The target is a DUF4148 domain-containing protein from Oxalobacteraceae.

Target sequence: MFTMSRKLASIAILTGLAALSIQSSYARDTDFAKDHPRRAEVIQREKHQKATNAKDAKNGSLTQAQAHQLNKEDNSIRREERADAAAGGGRITKSEQKQLNQQENAVNAQRSADIQSNKAGIATGK

Starting minibinder: SSAEAEAAMREELRRLKEALGYDPSLPVEIRAALMELTAKYLAKKYGFDDDDVYIAVEKEFNSAQ

Co-folded model of the target and the binder:
Amino acid sequence: MFTMSRKLASIAILTGLAALSIQSSYARDTDFAKDHPRRAEVIQREKHQKATNAKDAKNGSLTQAQAHQLNKEDNSIRREERADAAAGGGRITKSEQKQLNQQENAVNAQRSADIQSNKAGIATGK
Amino acid sequence: SSAEAEAAMREELRRLKEALGYDPSLPVEIRAALMELTAKYLAKKYGFDDDDVYIAVEKEFNSAQ
């Protein structure tokens, strides 16, 4: 069970023991989205794109090599976001969010181009 | 159980922070790499989502205490 109890004083007061602080569950990880809406938006887009790449490989719209390359690009964007956050004390700026979103848009455009290339019978992978 | 796995992971996370010598004054690339390696290791060991574990690692490593 993944919940982190709200770190409100009332929980600490009510129990009086480390049990509530230990009992804090990871399910409050949704508080990340409340506290970091820019980061949550970028991360959710990246996860959705990777799921879409995998789905399109499974249904034959993409080759496995194409889906692998697109996932590598999404993983690279994820790593950049993590570095931006580390430099920003756990936050990213509006400008950084915009740059990350532009990169995710480019991955999505490449996915669409790969699908269209496959429909035209033009192999793009080696 | 899942709750027991989470508690074990959080305990190991605290120990790894100390063992790695994590320090907020380290270069940003080093801090991000340490957090990424820690998250990959813990996520694989305990069977959790990599991004969820990374968020937990960030929170622990950058906590004042």

Every structure here, and every verdict on whether a change strengthens, weakens or maintains binding, comes from computation rather than measurement.

The first variant makes the replacement E58R in the binder's helix 3. Predicted binding is greatly reduced, and the starting design stays the current lead. Glu58 forms a salt bridge with target Arg39, whereas the variant has no reliable pose. Swapping that attraction for repulsion between arginines is the likely cause.

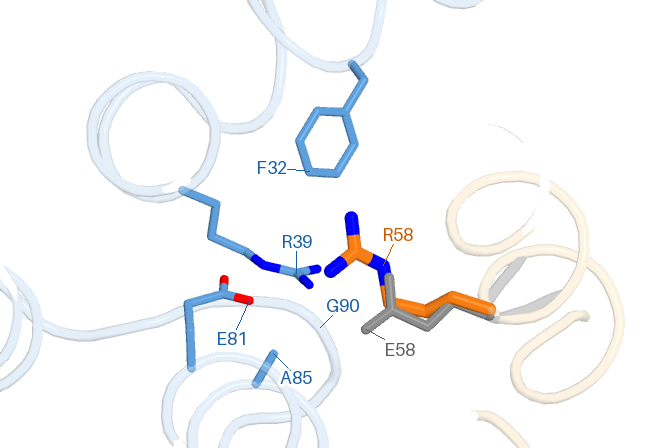
E58R overlaid on the earlier pose near target Phe32 and Arg39, with the old side chain gray, the new one orange and target residues blue. Throughout, dashed lines are the polar contacts of just the one model drawn; the discussion ignores those that don't recur across predictions.

A56Y, also in helix 3, ranks worse and is dropped. Alanine only grazes target Tyr26, and tyrosine does no more, although the pose shifts. The larger ring may be awkward to accommodate while adding no useful packing.

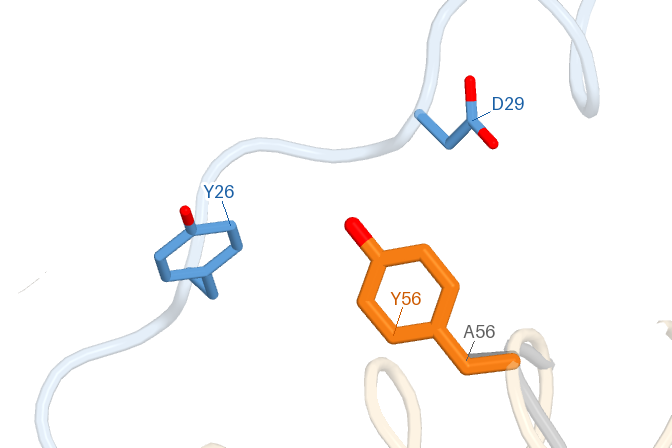
A56Y with target Tyr26 and Asp29.

With M9F in helix 1, predicted binding is improved, and this variant becomes the current lead. Met9 has no consistent contact, but Phe9 packs against target Tyr26, so a pairing of aromatic rings plausibly supplies the gain. The binder also repositions, and its Glu36 trades a salt bridge to target Arg79 for packing against that residue.

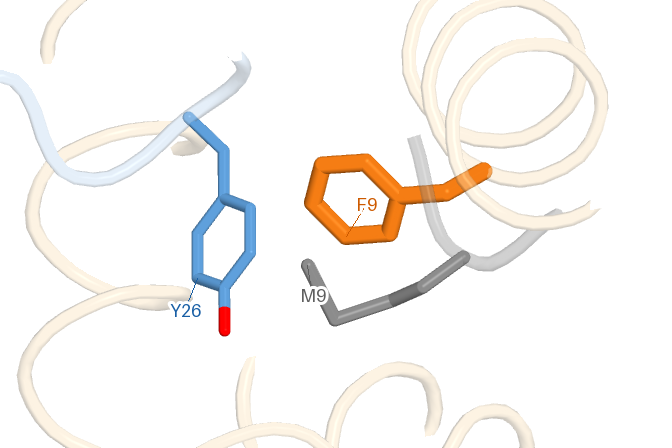
M9F with target Tyr26.

Combining E6R and R10F in helix 1 leaves predicted binding essentially unchanged, so neither is kept. Both original residues brush target Tyr26. In the shifted pose, Arg6 lies against target Ile22 and Phe10 finds no lasting partner. Binder Glu36 and Asp52 lose their packing on target Arg79 and Tyr26, respectively, perhaps cancelling any benefit.

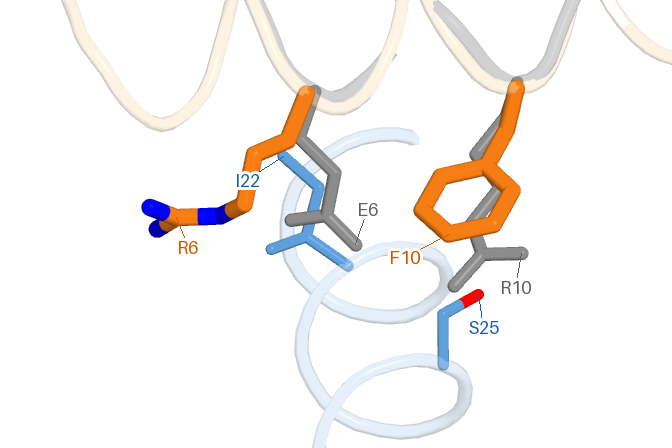
E6R and R10F with target Ile22 and Ser25.

The next variant joins S2D, E6R and R10F in helix 1 with A56I in helix 3. It is predicted to bind more tightly, and all four replacements enter the current lead. The pose moves, and Arg6 and Phe10 now pack on target Tyr26. Position 56 leaves that ring, with isoleucine resting along target Ala27, Arg28 and Asp29. Position 2 gives up its contact with target Ile22, while binder Glu36 regains its salt bridge to target Arg79. Since E6R and R10F were neutral as a pair, the gain seems to need S2D, A56I or both.

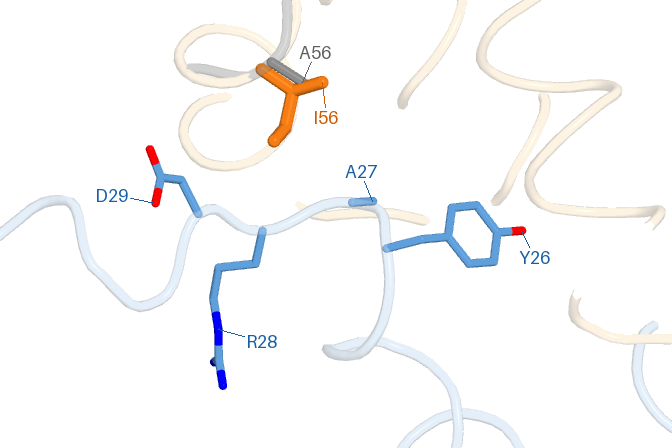
A56I with target Tyr26, Ala27, Arg28 and Asp29.

L26Y, in a binder loop, together with A32V in helix 2 ranks better, and both are carried forward. Binder position 26 makes no regular contact before or after. Ala32 scarcely reaches target Arg82 and Ala83, whereas Val32 packs against both, and binder Glu36 gains packing on the same arginine. Valine's extra methyl groups may fill a small gap, though its effect cannot be separated from that of L26Y.

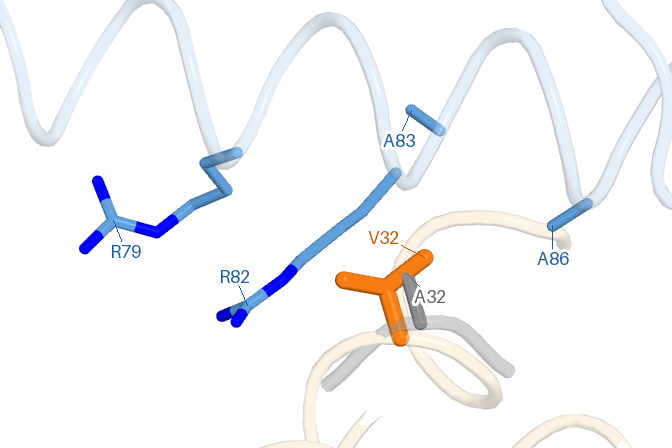
A32V with target Arg79, Arg82, Ala83 and Ala86.

R6F and F9W in helix 1, E36L in helix 2 and D51M in helix 3 together reduce predicted binding sharply, and the current lead stands. No dependable pose emerges. In the lead, Arg6 and Phe9 pack on target Tyr26, Glu36 pairs with target Arg79 and Arg82, and Asp51 pairs with target Arg78 and Arg82. Leucine and methionine cannot form these salt bridges, which probably contributes to the loss.

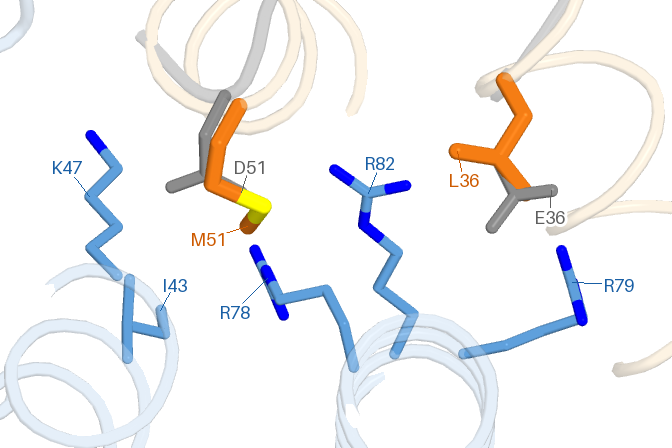
D51M and E36L overlaid on the earlier pose near target Lys47, Arg78, Arg79 and Arg82.

A variant with R6V in helix 1, V28F in helix 2, and D50Y and D52M in helix 3 ranks far worse and is set aside. Its placement on the target is uncertain. The replacements remove the aspartates that bridge to target Arg82 and Lys47 and shorten a side chain that packs on target Tyr26. Phenylalanine may also be too large where Val28 meets target Ala83, Ala86 and Ala87.

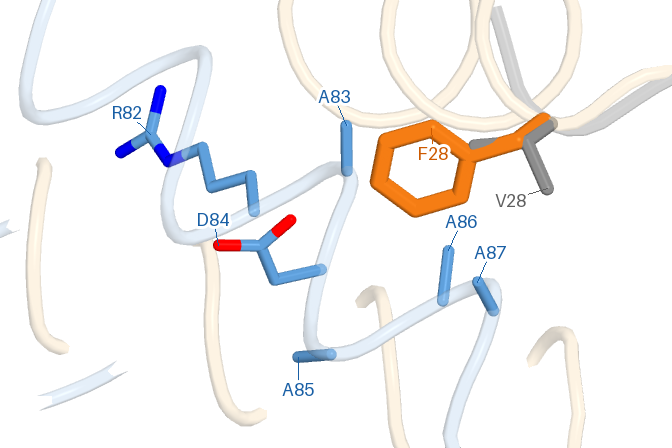
V28F overlaid on the earlier pose near target Ala83, Ala86 and Ala87.

For R31V in helix 2, D49Q in the following loop, and D52V and Y54T in helix 3, predicted binding is much reduced. The variant lacks a credible pose and is not retained. Valine cannot make the side-chain hydrogen bond from Arg31 to the backbone of target Ala86, and threonine offers less surface than Tyr54 for packing on target Arg82. Both Asp49 and Asp52 pair with target Lys47, so that lysine loses its acidic partners as well.

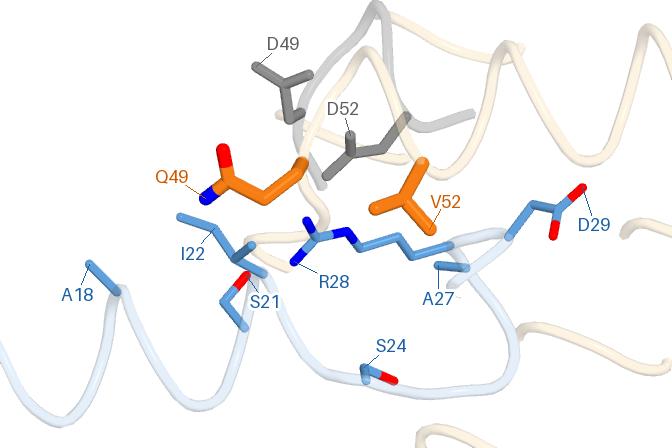
D52V and D49Q overlaid on the earlier pose near target Ala27, Arg28 and Asp29.

Replacing R6W and F9N in helix 1, along with I56V and K59H in helix 3, gives a variant predicted to bind more weakly, so the current lead holds. In its altered pose, none of the new residues keeps a steady contact. Gone are the packing of Arg6 and Phe9 on target Tyr26, the packing of Ile56 along the same target loop, and the salt bridge from Lys59 to target Asp29. Any of these losses could contribute.

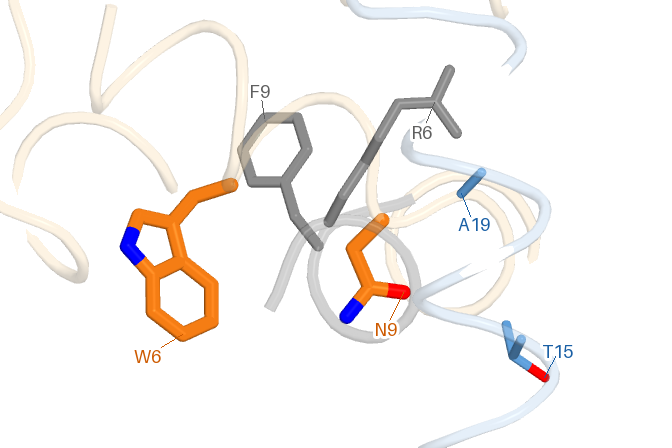
R6W and F9N with target Thr15 and Ala19.

Predicted binding is about unchanged by R6K and F10Y in helix 1, and they are not adopted. Both positions come away from target Tyr26 as the pose shifts: Lys6 has no stable partner, and Tyr10 just touches target Arg28. The small cost suggests that these particular contacts with the tyrosine are dispensable.

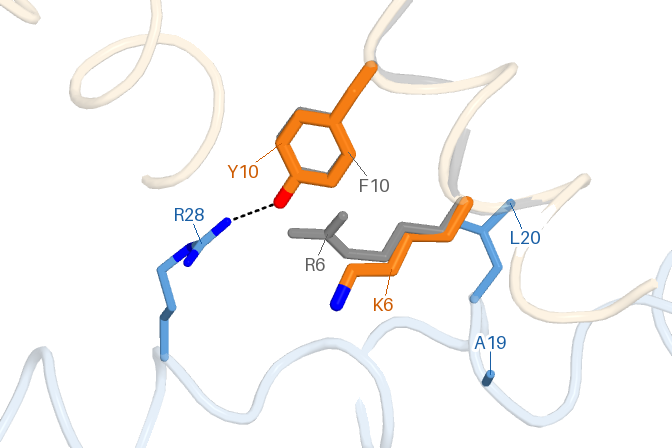
R6K and F10Y with target Ala19, Leu20 and Arg28.

A5E and R6E in helix 1, combined with I55H and I56A in helix 3, rank worse and are discarded. Positions 5 and 6 leave target Tyr26, and Glu6 instead hydrogen-bonds to the backbone of target Met4. His55 packs on target Phe32 as isoleucine does, but Ala56 loses the target loop and only skims Met4. The rearrangement also breaks the salt bridges from binder Asp50 to target Arg82 and from binder Asp52 to target Lys47, so the damage may be partly indirect.

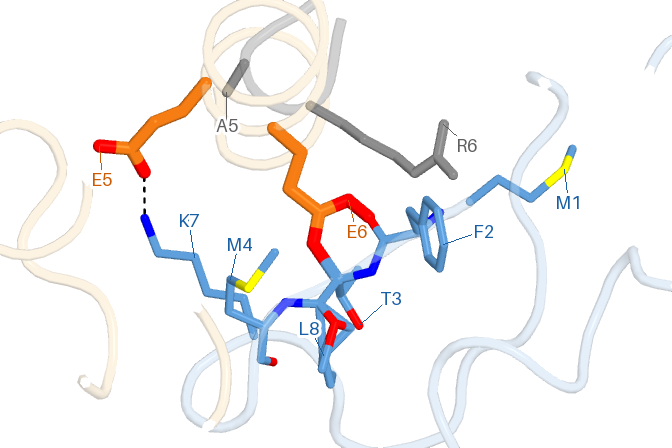
R6E and A5E with target Met1, Phe2, Thr3 and Met4.

The combination of R31K in helix 2, F48Y in the following loop, and Y54M and I55A in helix 3 is predicted to bind far more weakly. It yields no trustworthy pose and is rejected. In the current lead, Arg31 holds the backbone of target Ala86, Phe48 packs on target Tyr26 and Ala27, Tyr54 on target Arg82, and Ile55 on target Phe32. Charge is preserved throughout, so side-chain shape and packing probably matter too.

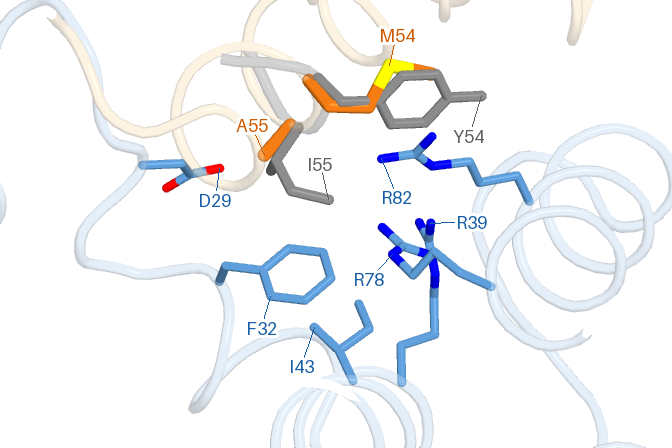
I55A and Y54M overlaid on the earlier pose near target Phe32, Arg39 and Arg82.

With A3E and A7E in helix 1, L37W in helix 2 and I56A in helix 3, predicted binding is roughly unchanged, and the current lead is kept. Positions 3, 7 and 37 make no sustained contact in either form. Ala56 barely reaches target Ala27, giving up isoleucine's broader packing. In the shifted pose, however, binder Asp2 hydrogen-bonds to and packs on target Tyr26, and binder Arg6 bonds to that tyrosine's backbone, which may compensate.

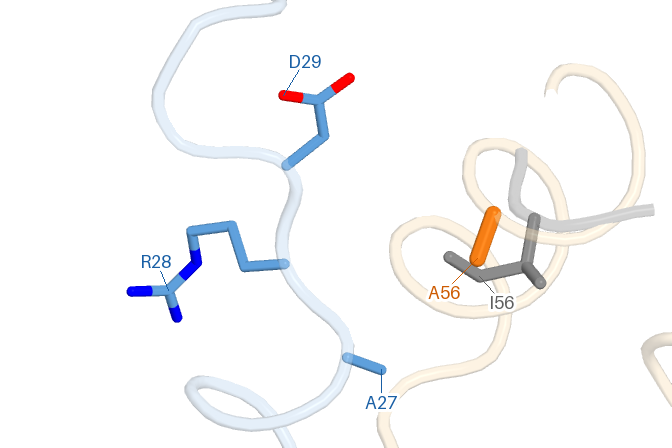
I56A with target Ala27, Arg28 and Asp29.

D52H alone, in helix 3, ranks much worse and is not carried forward. Asp52 packs on target Arg28 and forms a salt bridge with target Lys47, while histidine merely grazes the lysine. The pose shifts, and binder Arg31 loses its packing on target Ala86. A compact, negative side chain between these basic residues appears to help seat the whole binder.

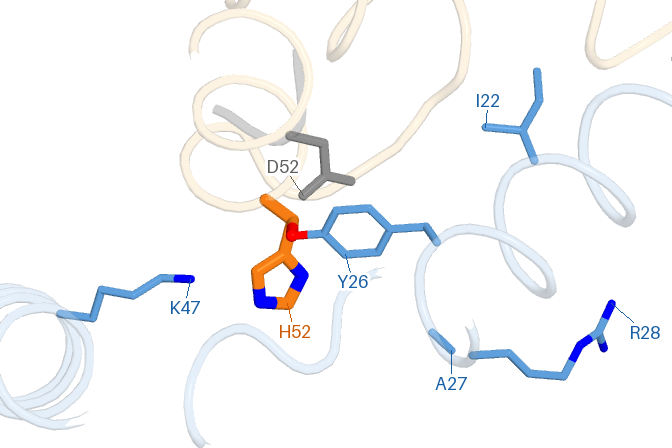
D52H with target Tyr26, Arg28 and Lys47.

Pairing V32L in helix 2 with E58Q in helix 3 reduces predicted binding steeply, leaving the current lead in place. The complex cannot be modelled with confidence. Leucine may crowd the spot where Val32 meets target Arg82 and Ala83, and glutamine keeps the shape of Glu58 but lacks the charge that pairs with target Arg39. Either could be responsible.

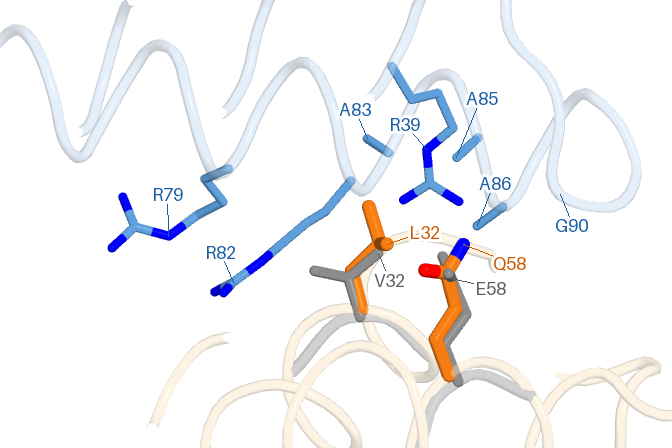
V32L and E58Q overlaid on the earlier pose near target Arg39, Arg82 and Ala83.

Y54R with E58R, both in helix 3, ranks far worse and is dropped, with no convincing pose. Tyr54 packs on target Arg82 and Glu58 pairs with target Arg39, so each replacement is likely to set positive charge against positive charge. E58R was already very costly alone, leaving the share of Y54R unknown.

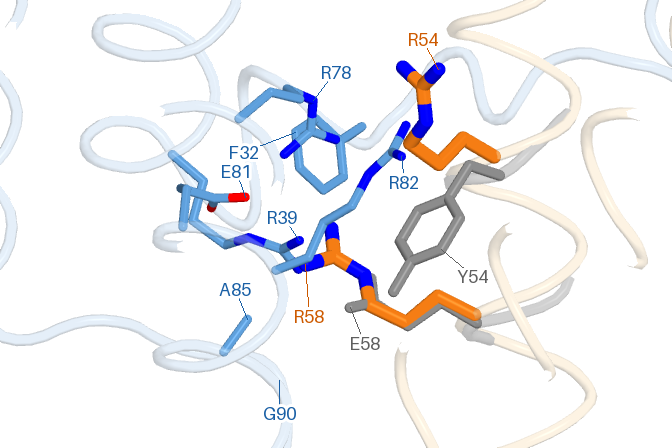
E58R and Y54R overlaid on the earlier pose near target Arg39, Arg78 and Arg82.

The best design overall carries S2D, E6R, M9F, R10F, L26Y, A32V and A56I. It ranks far better than the start, and its interface is predicted with confidence.

Final minibinder: SDAEARAAFFEELRRLKEALGYDPSYPVEIRVALMELTAKYLAKKYGFDDDDVYIIVEKEFNSAQ

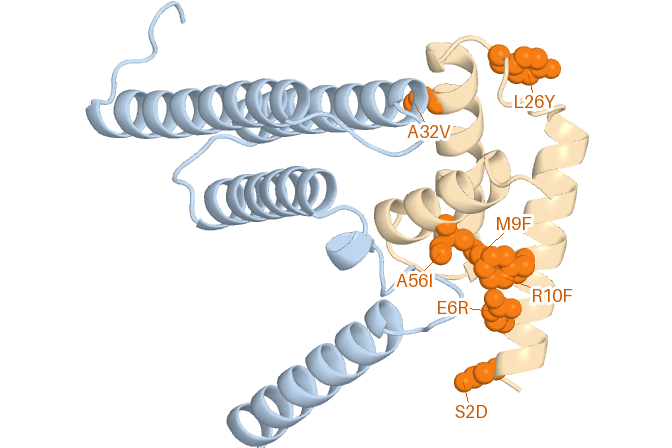
The final complex, with the target pale blue, the binder pale orange and side chains that differ from the start as orange spheres.

The predictions favor a binder that meets this target's basic residues with acids: Glu58 for target Arg39, Asp49 and Asp52 for target Lys47, and Glu36, Asp50 and Asp51 for the cluster of target Arg78, Arg79 and Arg82. The evidence is clearest for Glu58 and Asp52, each tested alone.

Around these charges, the predictions favor well-fitted packing. An aromatic Phe9 against target Tyr26 has the most direct support. The best design also places compact valines at 28 and 32 against the target's alanine-rich helix, Arg31 at the backbone of target Ala86, Phe48 and Ile56 along the target loop, Tyr54 on target Arg82 and Ile55 on target Phe32, with Lys59 pairing with target Asp29. These were changed only in groups, so their individual importance is less certain, and positions 6, 10 and 56 tolerate some substitutions.

The changes to avoid, by these predictions, are neutralizing or reversing the interface acids, putting a bulky ring at 56, and possibly enlarging the valines at 28 and 32.